The starting design is a nanobody that lies across two helical stretches of its target, NADPH-dependent 7-cyano-7-deazaguanine reductase.

Target sequence: MLDAEKLRELRSILKTIPNEFEGREYTVELFTEELTSRCPFRGLPDFYRLRLIYVPDRDLVELKSLKFYLQGFRDVGITHESLLNVIFEDLLDLLKPRYLRAELYVNVRGGIRTTVRREHGEPCGTACGVREGTIPEGR

Starting nanobody: QVQLQESGGGLVQAGGSLRLSCAVSGITVSDAIMYWYRQAPGKQRELVAIIGLQGLTIYADSAKGRFTISRDNTKNTVYLQMDNLKPEDTAVYYCNANRRNTDYWGQGTQVTVSS

A model of the two together, with the target as the first chain:
């Protein structure tokens, strides 16, 4: 069951720092294997890898706050699909980036591999190294 | 300056319906995460519903199945449709916009549900 008040509290953890190169197009890519939540049906932990790609406008996400924000999901009962969408919406509002892509890779359970993806905006106009459909092996 | 103005509250019998409106100026409603909160006398303010930048909706357990949050971008307005109202829904209802982690609040509208 999705806890709206807990989600609102987690959102408040996020902070930004200024983009000192506003006006230049470049990509920021973040990856973590340290994302967990709880299965909303059985309460067992779920484990994820999360890839975030954005083209900043005014703001960059402050990485310490992002770490604590993601850690806060450890005890949240949430579906994989909802988890990605909550994170995506929070970052989209926080950063108001020119482009945001989020990819959530769910560790296999029950023989089904799940990947949840969401994307907003236009990637870099010069194709700044973001490649569709490529997942580096071993990463 | 950002302004939020709630309307549509009033007195209604249990089992009835109300539609609250939140007219917003100074920001675009699709550029903020929009919330409805409520506060009953002597109680803490509680979250009722959320609508995200691209329309993701999330509800508190007390509201699920009875309340619907929506928005109209052309009128820059957020709504809370409240159906099957109960006396425990009696409260002042507040609209809140959160943009870049800055909160903007309306003044609230009273909803009273009589038995």
């Amino acid at each position: 069951m999705l806890d709206a008040e807990k989600l609102r509290e987690l959102r408040s953890i996020l902070k930004t720092i200024p983009n000192e190169f506003e006006g230049r197009e470049y990509t920021v890519e973040l990856f973590t294997e340290e994302l967990t939540s709880r299965c909303p049906f059985r309460g067992l932990p779920d484990f994820y890898r999360l890839r975030l790609i954005y083209v900043p406008d005014r703001d960059l996400v402050e990485l310490k706050s992002l770490k604590f924000y993601l850690q806060g999901f450890r005890d949240v009962g949430i579906t994989h699909e909802s988890l990605l969408n909550v994170i995506f919406e929070d970052l989209l509002d926080l950063l108001k980036p020119r482009y945001l892509r989020a990819e959530l890779y769910v560790n296999v359970r029950g023989g089904i591999r799940t990947t949840v993806r969401r994307e907003h905006g236009e990637p870099c106009g010069t194709a700044c190294g973001v490649r569709e459909g490529t997942i580096p092996e071993g990463r | 300056q950002v302004q939020l103005q709630e309307s549509g509250g009033g007195l209604v019998q249990a089992g009835g319906s109300l539609r609250l409106s939140c007219a917003v100026s100074g920001i675009t409603v699709s550029d903020a995460i929009m919330y409805w909160y409520r506060q009953a006398p002597g109680k803490q303010r509680e979250l009722v519903a959320i609508i995200g930048l691209q329309g993701l909706t999330i509800y508190a357990d007390s509201a699920k199945g009875r309340f619907t949050i929506s928005r109209d971008n052309t009128k820059n307005t957020v709504y809370l449709q409240m159906d099957n109202l109960k006396p425990e829904d009696t409260a002042v209802y507040y609209c809140n916009a959160n943009r870049r982690n800055t909160d903007y609040w309306g003044q609230g509208t009273q909803v009273t549900v009589s038995s």

Residues are numbered sequentially along each chain, with no antibody numbering scheme. The target's N-terminal helix, bearing A4, E5, R8 and R11, faces the nanobody's framework residue L47 and parts of its CDR loops. CDR2 lies against the other helix around target E89 and L92, while CDR1 and CDR3 converge on target D93 and K96. All the structures and binding changes described here come from computation, and none has been checked by experiment.

R100Q, in CDR3, is predicted to improve binding. The arginine forms a salt bridge with target D59 but also lies near the positive R58. Glutamine hydrogen-bonds to D59, keeps the contacts with D93 and K96, and adds a hydrogen bond to the backbone of L94. A neutral polar group probably serves this patch of mixed charge without the repulsion. The edit enters the parent sequence, the best design so far, on which each new one is built.

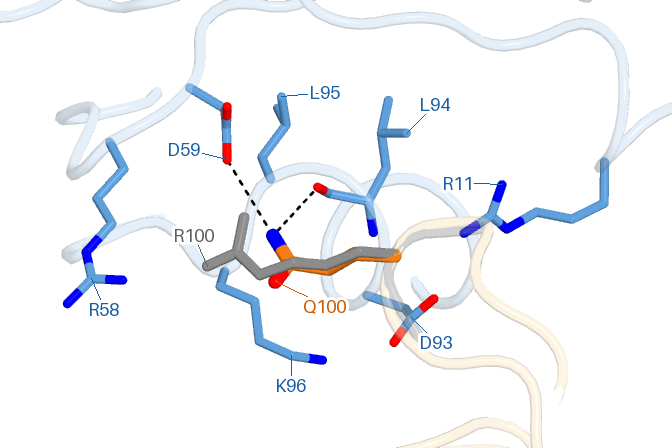
R100Q near target R58, D59, L94 and K96, with the old side chain gray, the new one orange and target residues blue. Here and below, any dashes link polar atoms that lie close in one sampled model; some don't hold up in repeat predictions, and the text doesn't count them.

With I33S in CDR1, the design is inferior by the score. Isoleucine rests against target R11 and D93, whereas serine offers only a hydrogen bond to D93, and the nanobody's D31 loses its salt bridge to target K96. The new bond seems a poor exchange for the lost bulk, and isoleucine stays.

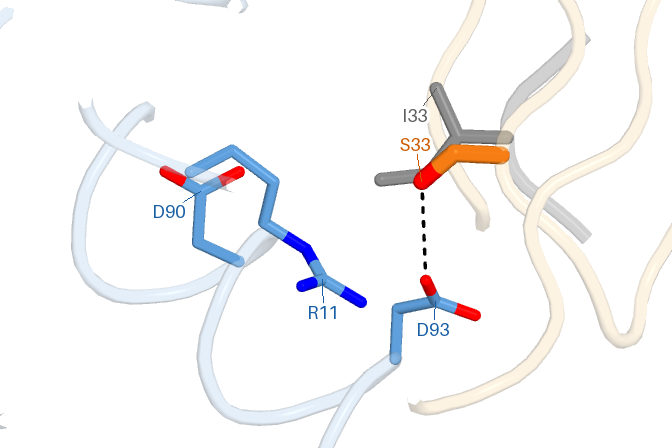
I33S with target R11, D90 and D93.

L56V, in CDR2, is predicted to bind worse. Leucine covers target N85, V86 and E89, while the shorter valine no longer reaches V86. Losing that nonpolar partner is the likely cost, so the parent sequence keeps leucine.

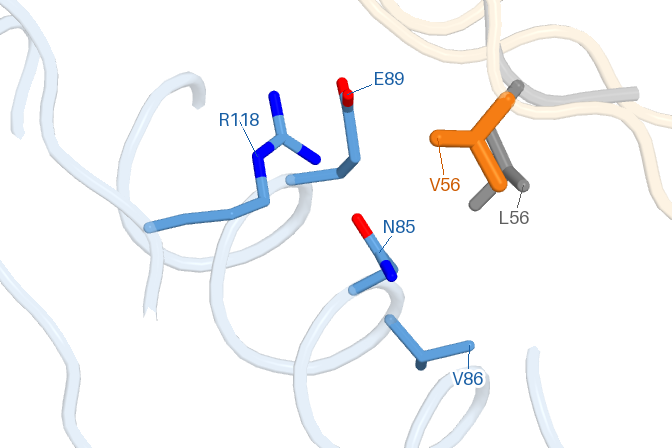
L56V beside target N85, V86 and E89.

Combining I33G with L53D in CDR2 is predicted to impair binding greatly, and the complex cannot be modelled reliably. Glycine removes the side chain that meets target R11 and D93, and aspartate would put a negative charge where leucine touches L92 and the acidic D93. Either could be responsible, and neither is kept.

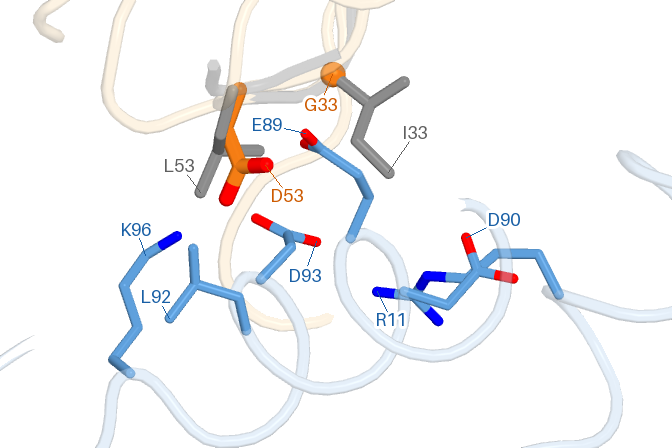
I33G and L53D laid onto the earlier design's pose, among target R11, E89, L92 and D93.

The I33F design is superior by the score. Phenylalanine retains isoleucine's contacts with target R11 and D93 and extends to E89 and D90, while the nanobody's Y35 gains a hydrogen bond to R11. Together with the serine result, this suggests that the site rewards a broad side chain spanning the two helices, even though the residues around it are charged. F33 joins the parent sequence.

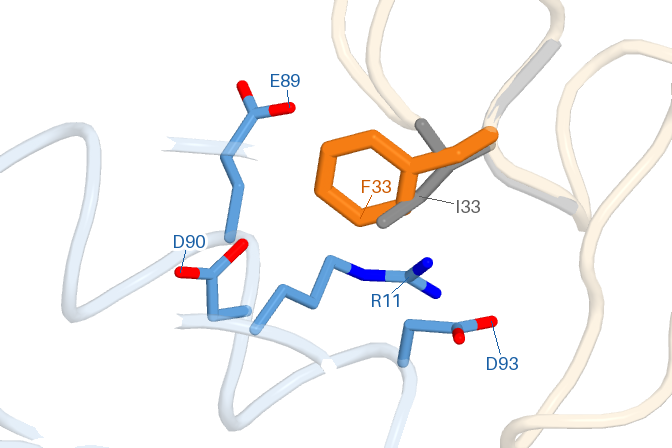
I33F among target R11, E89, D90 and D93.

D31S and F33L together, both in CDR1, are predicted to bind far worse. No trustworthy placement emerges, so only the old contacts offer clues: serine cannot make aspartate's salt bridge to target K96, and leucine lacks the ring's broad face. Their effects cannot be separated, and both are dropped.

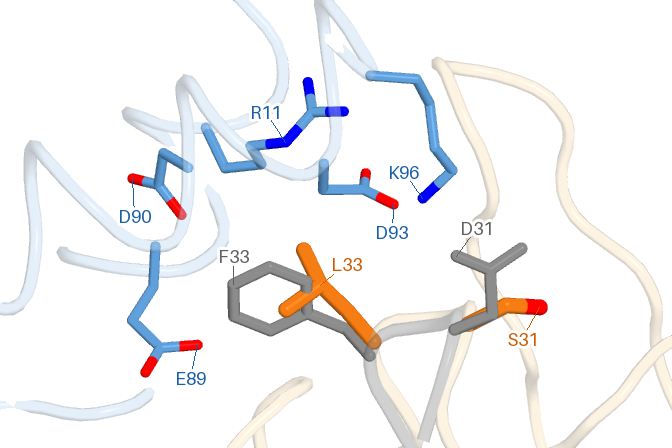
D31S and F33L with target R11, D90, D93 and K96.

For Y35W in CDR1, the prediction is much worse binding. Tyrosine lies against target R8 and hydrogen-bonds to both R8 and R11; tryptophan keeps only the packing. The nanobody also moves, and its L47 loses contact with target A4 and a hydrogen bond with E5. The larger ring, lacking a hydroxyl, appears to fit poorly, and tyrosine remains.

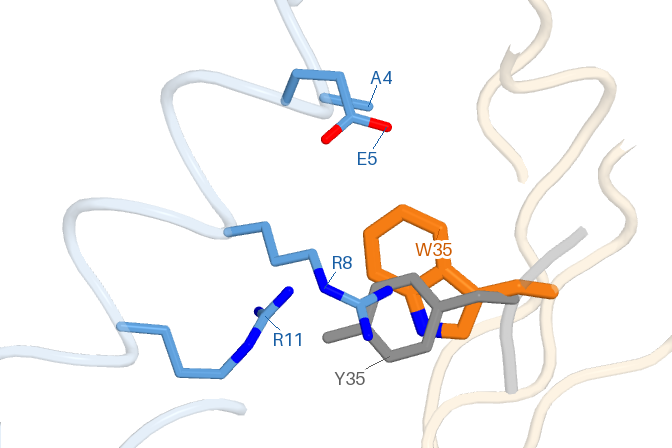
Y35W facing target A4, E5, R8 and R11.

Y35V paired with G55P in CDR2 is inferior by the score. Valine makes no persistent contact with the target, giving up tyrosine's bonds to R8 and R11, while proline, like glycine, only grazes target E89. The missing tyrosine is a plausible cause, but proline may also strain the loop. The parent sequence is unchanged.

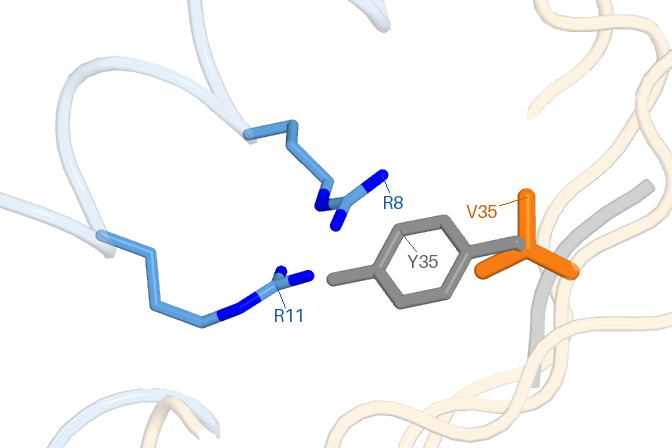
Y35V opposite target R8 and R11.

N98D, in CDR3, is predicted to impair binding severely. Asparagine hydrogen-bonds to target R11 and rests against it. Aspartate makes salt bridges with R8 and R11, but it also sits near the target's negative D93, and the nanobody's Q100 loses its bond to target D59. Repulsion and the cost of stripping water from a charge may outweigh the new ion pairs, so asparagine is retained.

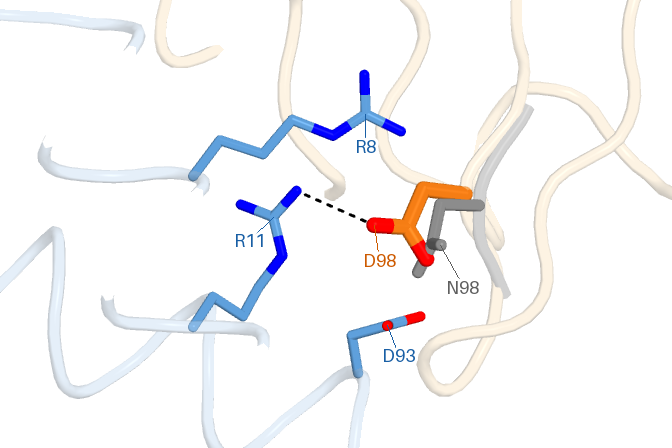
N98D near target R8, R11 and D93.

N98D together with Q100R is also far inferior by the score, with no dependable model of the complex. The pair puts charges at two neutral CDR3 positions that hydrogen-bond to target R11 and D59. Arginine evidently does not rescue the aspartate, and the design is set aside.

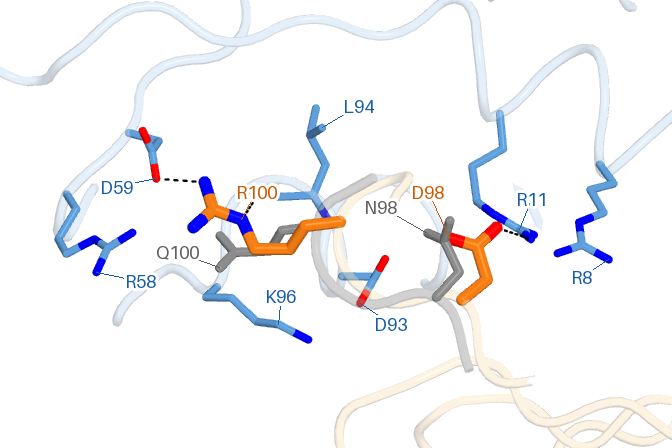
N98D and Q100R with target R8, R11, R58, D59 and D93.

G52H, in CDR2, is predicted to bind worse. Glycine hardly meets target E89, and histidine hydrogen-bonds to it. Although some contacts form elsewhere, the nanobody's F33 loses target D90, and its Y35 loses the hydrogen bond to target R8. The added bulk may unsettle those neighbours, and glycine stays.

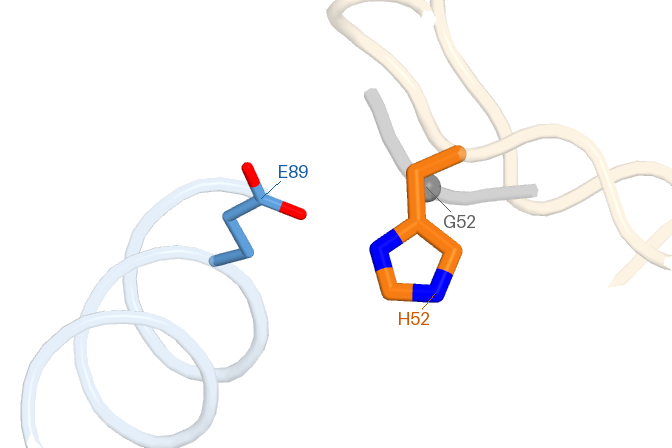
G52H beside target E89.

With L53N and Q100I, predicted binding is much worse and the nanobody's placement is uncertain. Asparagine puts a polar group where leucine meets target L92, and isoleucine has no side-chain group to hydrogen-bond with target D59. Either mismatch could matter, and neither edit is carried forward.

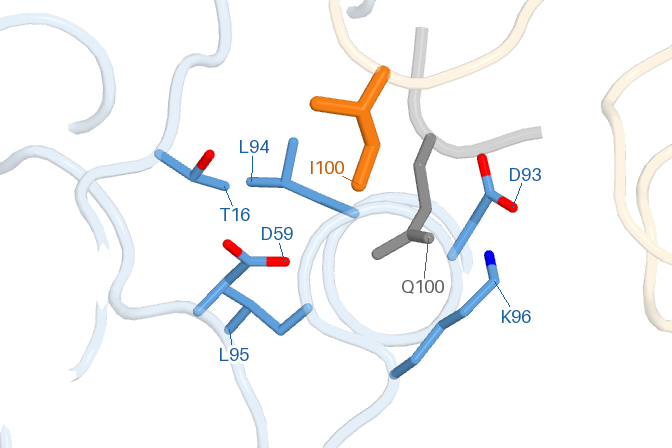
Q100I near target D59, D93, L94 and K96.

Q100R alone, restoring the starting residue, is inferior by the score. The salt bridge to target D59 returns, but so does the proximity to R58, and the bond to the L94 backbone disappears. The preference for glutamine thus holds with F33 present, and the parent sequence keeps it.

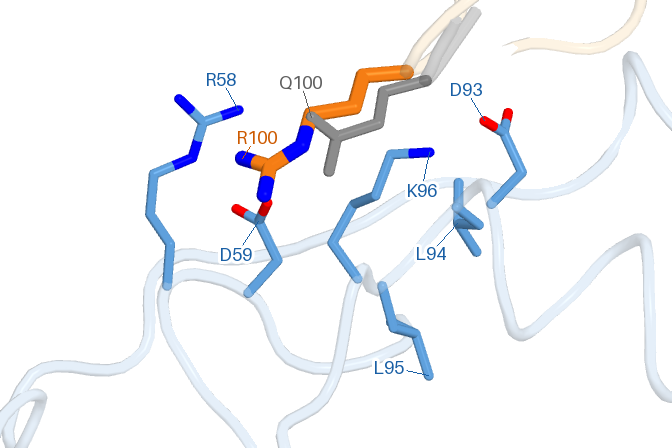
Q100R among target R58, D59, L94 and K96.

L53W is predicted to impair binding markedly. Tryptophan touches target L92 and D93 as leucine does and still bonds with E89, but the nanobody's adjacent Q54 loses hydrogen bonds to target E89 and H120. The large ring probably displaces the loop without finding a new partner, so leucine remains.

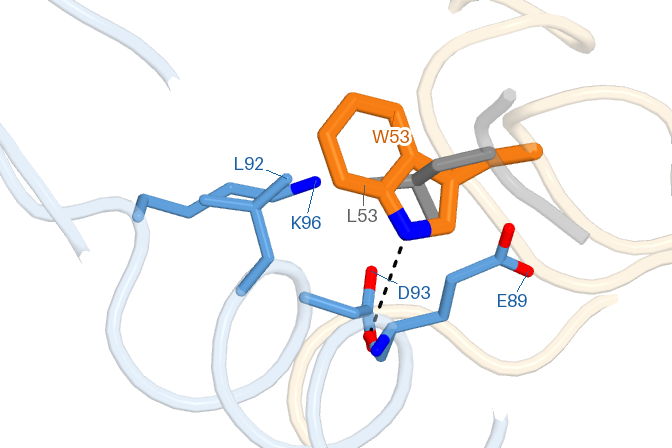
L53W against target E89, L92 and D93.

Q54L with I58V, both in CDR2, is predicted to bind better. Glutamine touches target L92 and hydrogen-bonds to R118 and H120. Leucine trades those bonds for nonpolar contact with F88, E89, L92, R118 and H120, keeping the backbone bond to E89, and the nanobody's L56 gains a backbone bond to E89 too. Valine meets the same target residues as isoleucine, L2, A4 and L7. The larger change in contacts is at position 54, but neither edit is tested alone. Both enter the parent sequence.

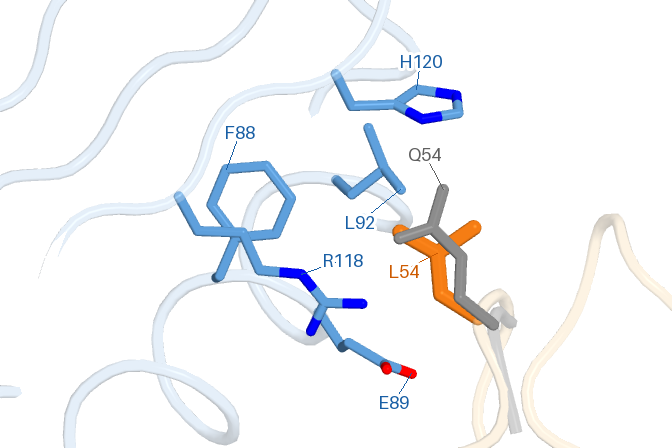
Q54L among target F88, E89, L92, R118 and H120.

The I50H design, altered in CDR2, is far inferior by the score. Isoleucine sits against the small, nonpolar target A4, whereas histidine finds no lasting partner. The nanobody's F33 and L54 also lose target D90 and F88, respectively. A polar ring seems ill suited to this spot, and isoleucine is kept.

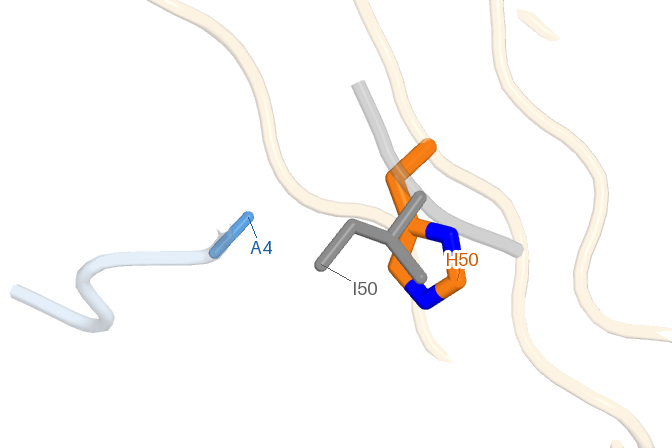
I50H next to target A4.

D31R with Q100Y is predicted to bind much worse, and no credible arrangement of the complex is found. Arginine would face target K96 with the same charge, and tyrosine would bring a bulky ring into glutamine's hydrogen-bonding site by target D59 and L94. Both explanations are conjecture, and the edits are discarded.

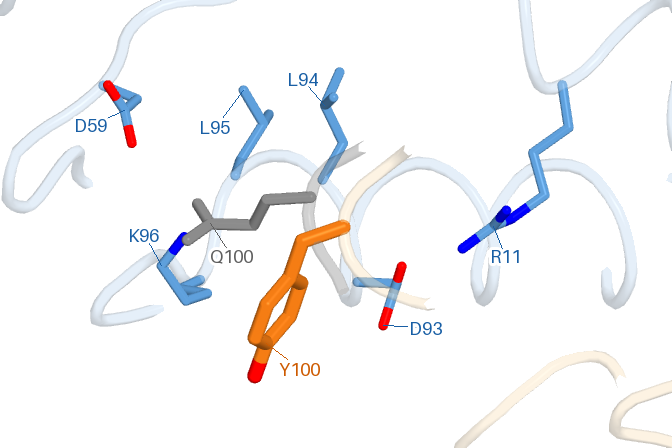
Q100Y near target D59, D93, L94 and K96.

The best design overall carries I33F, Q54L, I58V and R100Q. It is predicted to bind far better than the start, and its interface is modelled with confidence.

Final nanobody: QVQLQESGGGLVQAGGSLRLSCAVSGITVSDAFMYWYRQAPGKQRELVAIIGLLGLTVYADSAKGRFTISRDNTKNTVYLQMDNLKPEDTAVYYCNANRQNTDYWGQGTQVTVSS

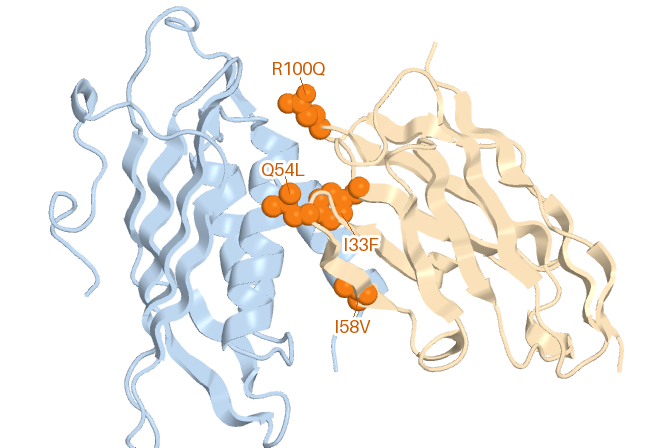
The whole final complex, with the target pale blue, the nanobody pale orange and the side chains that differ from the start as orange spheres.

For this target, the predictions favor well-fitted nonpolar side chains along the helices. On the nanobody, that means phenylalanine at 33 spanning target R11 and D93, isoleucine at 50 against A4, leucine at 53 against L92 and leucine at 56 reaching V86. Leucine at 54, by target F88, and valine at 58 are supported as a pair.

Among the target's mixed charges, the predictions favor neutral hydrogen-bonding groups: the nanobody's Y35 toward target R8 and R11, N98 toward R11, and Q100 toward D59 and the L94 backbone. Nanobody D31 and D103 keep their salt bridges to target K96 and R8, though neither is tested alone. The changes to avoid are shrinking 33 or 56, putting histidine at 50 or 52 or tryptophan at 35 or 53, and adding a charge at 98 or 100, where a salt bridge comes with a like-charged neighbour.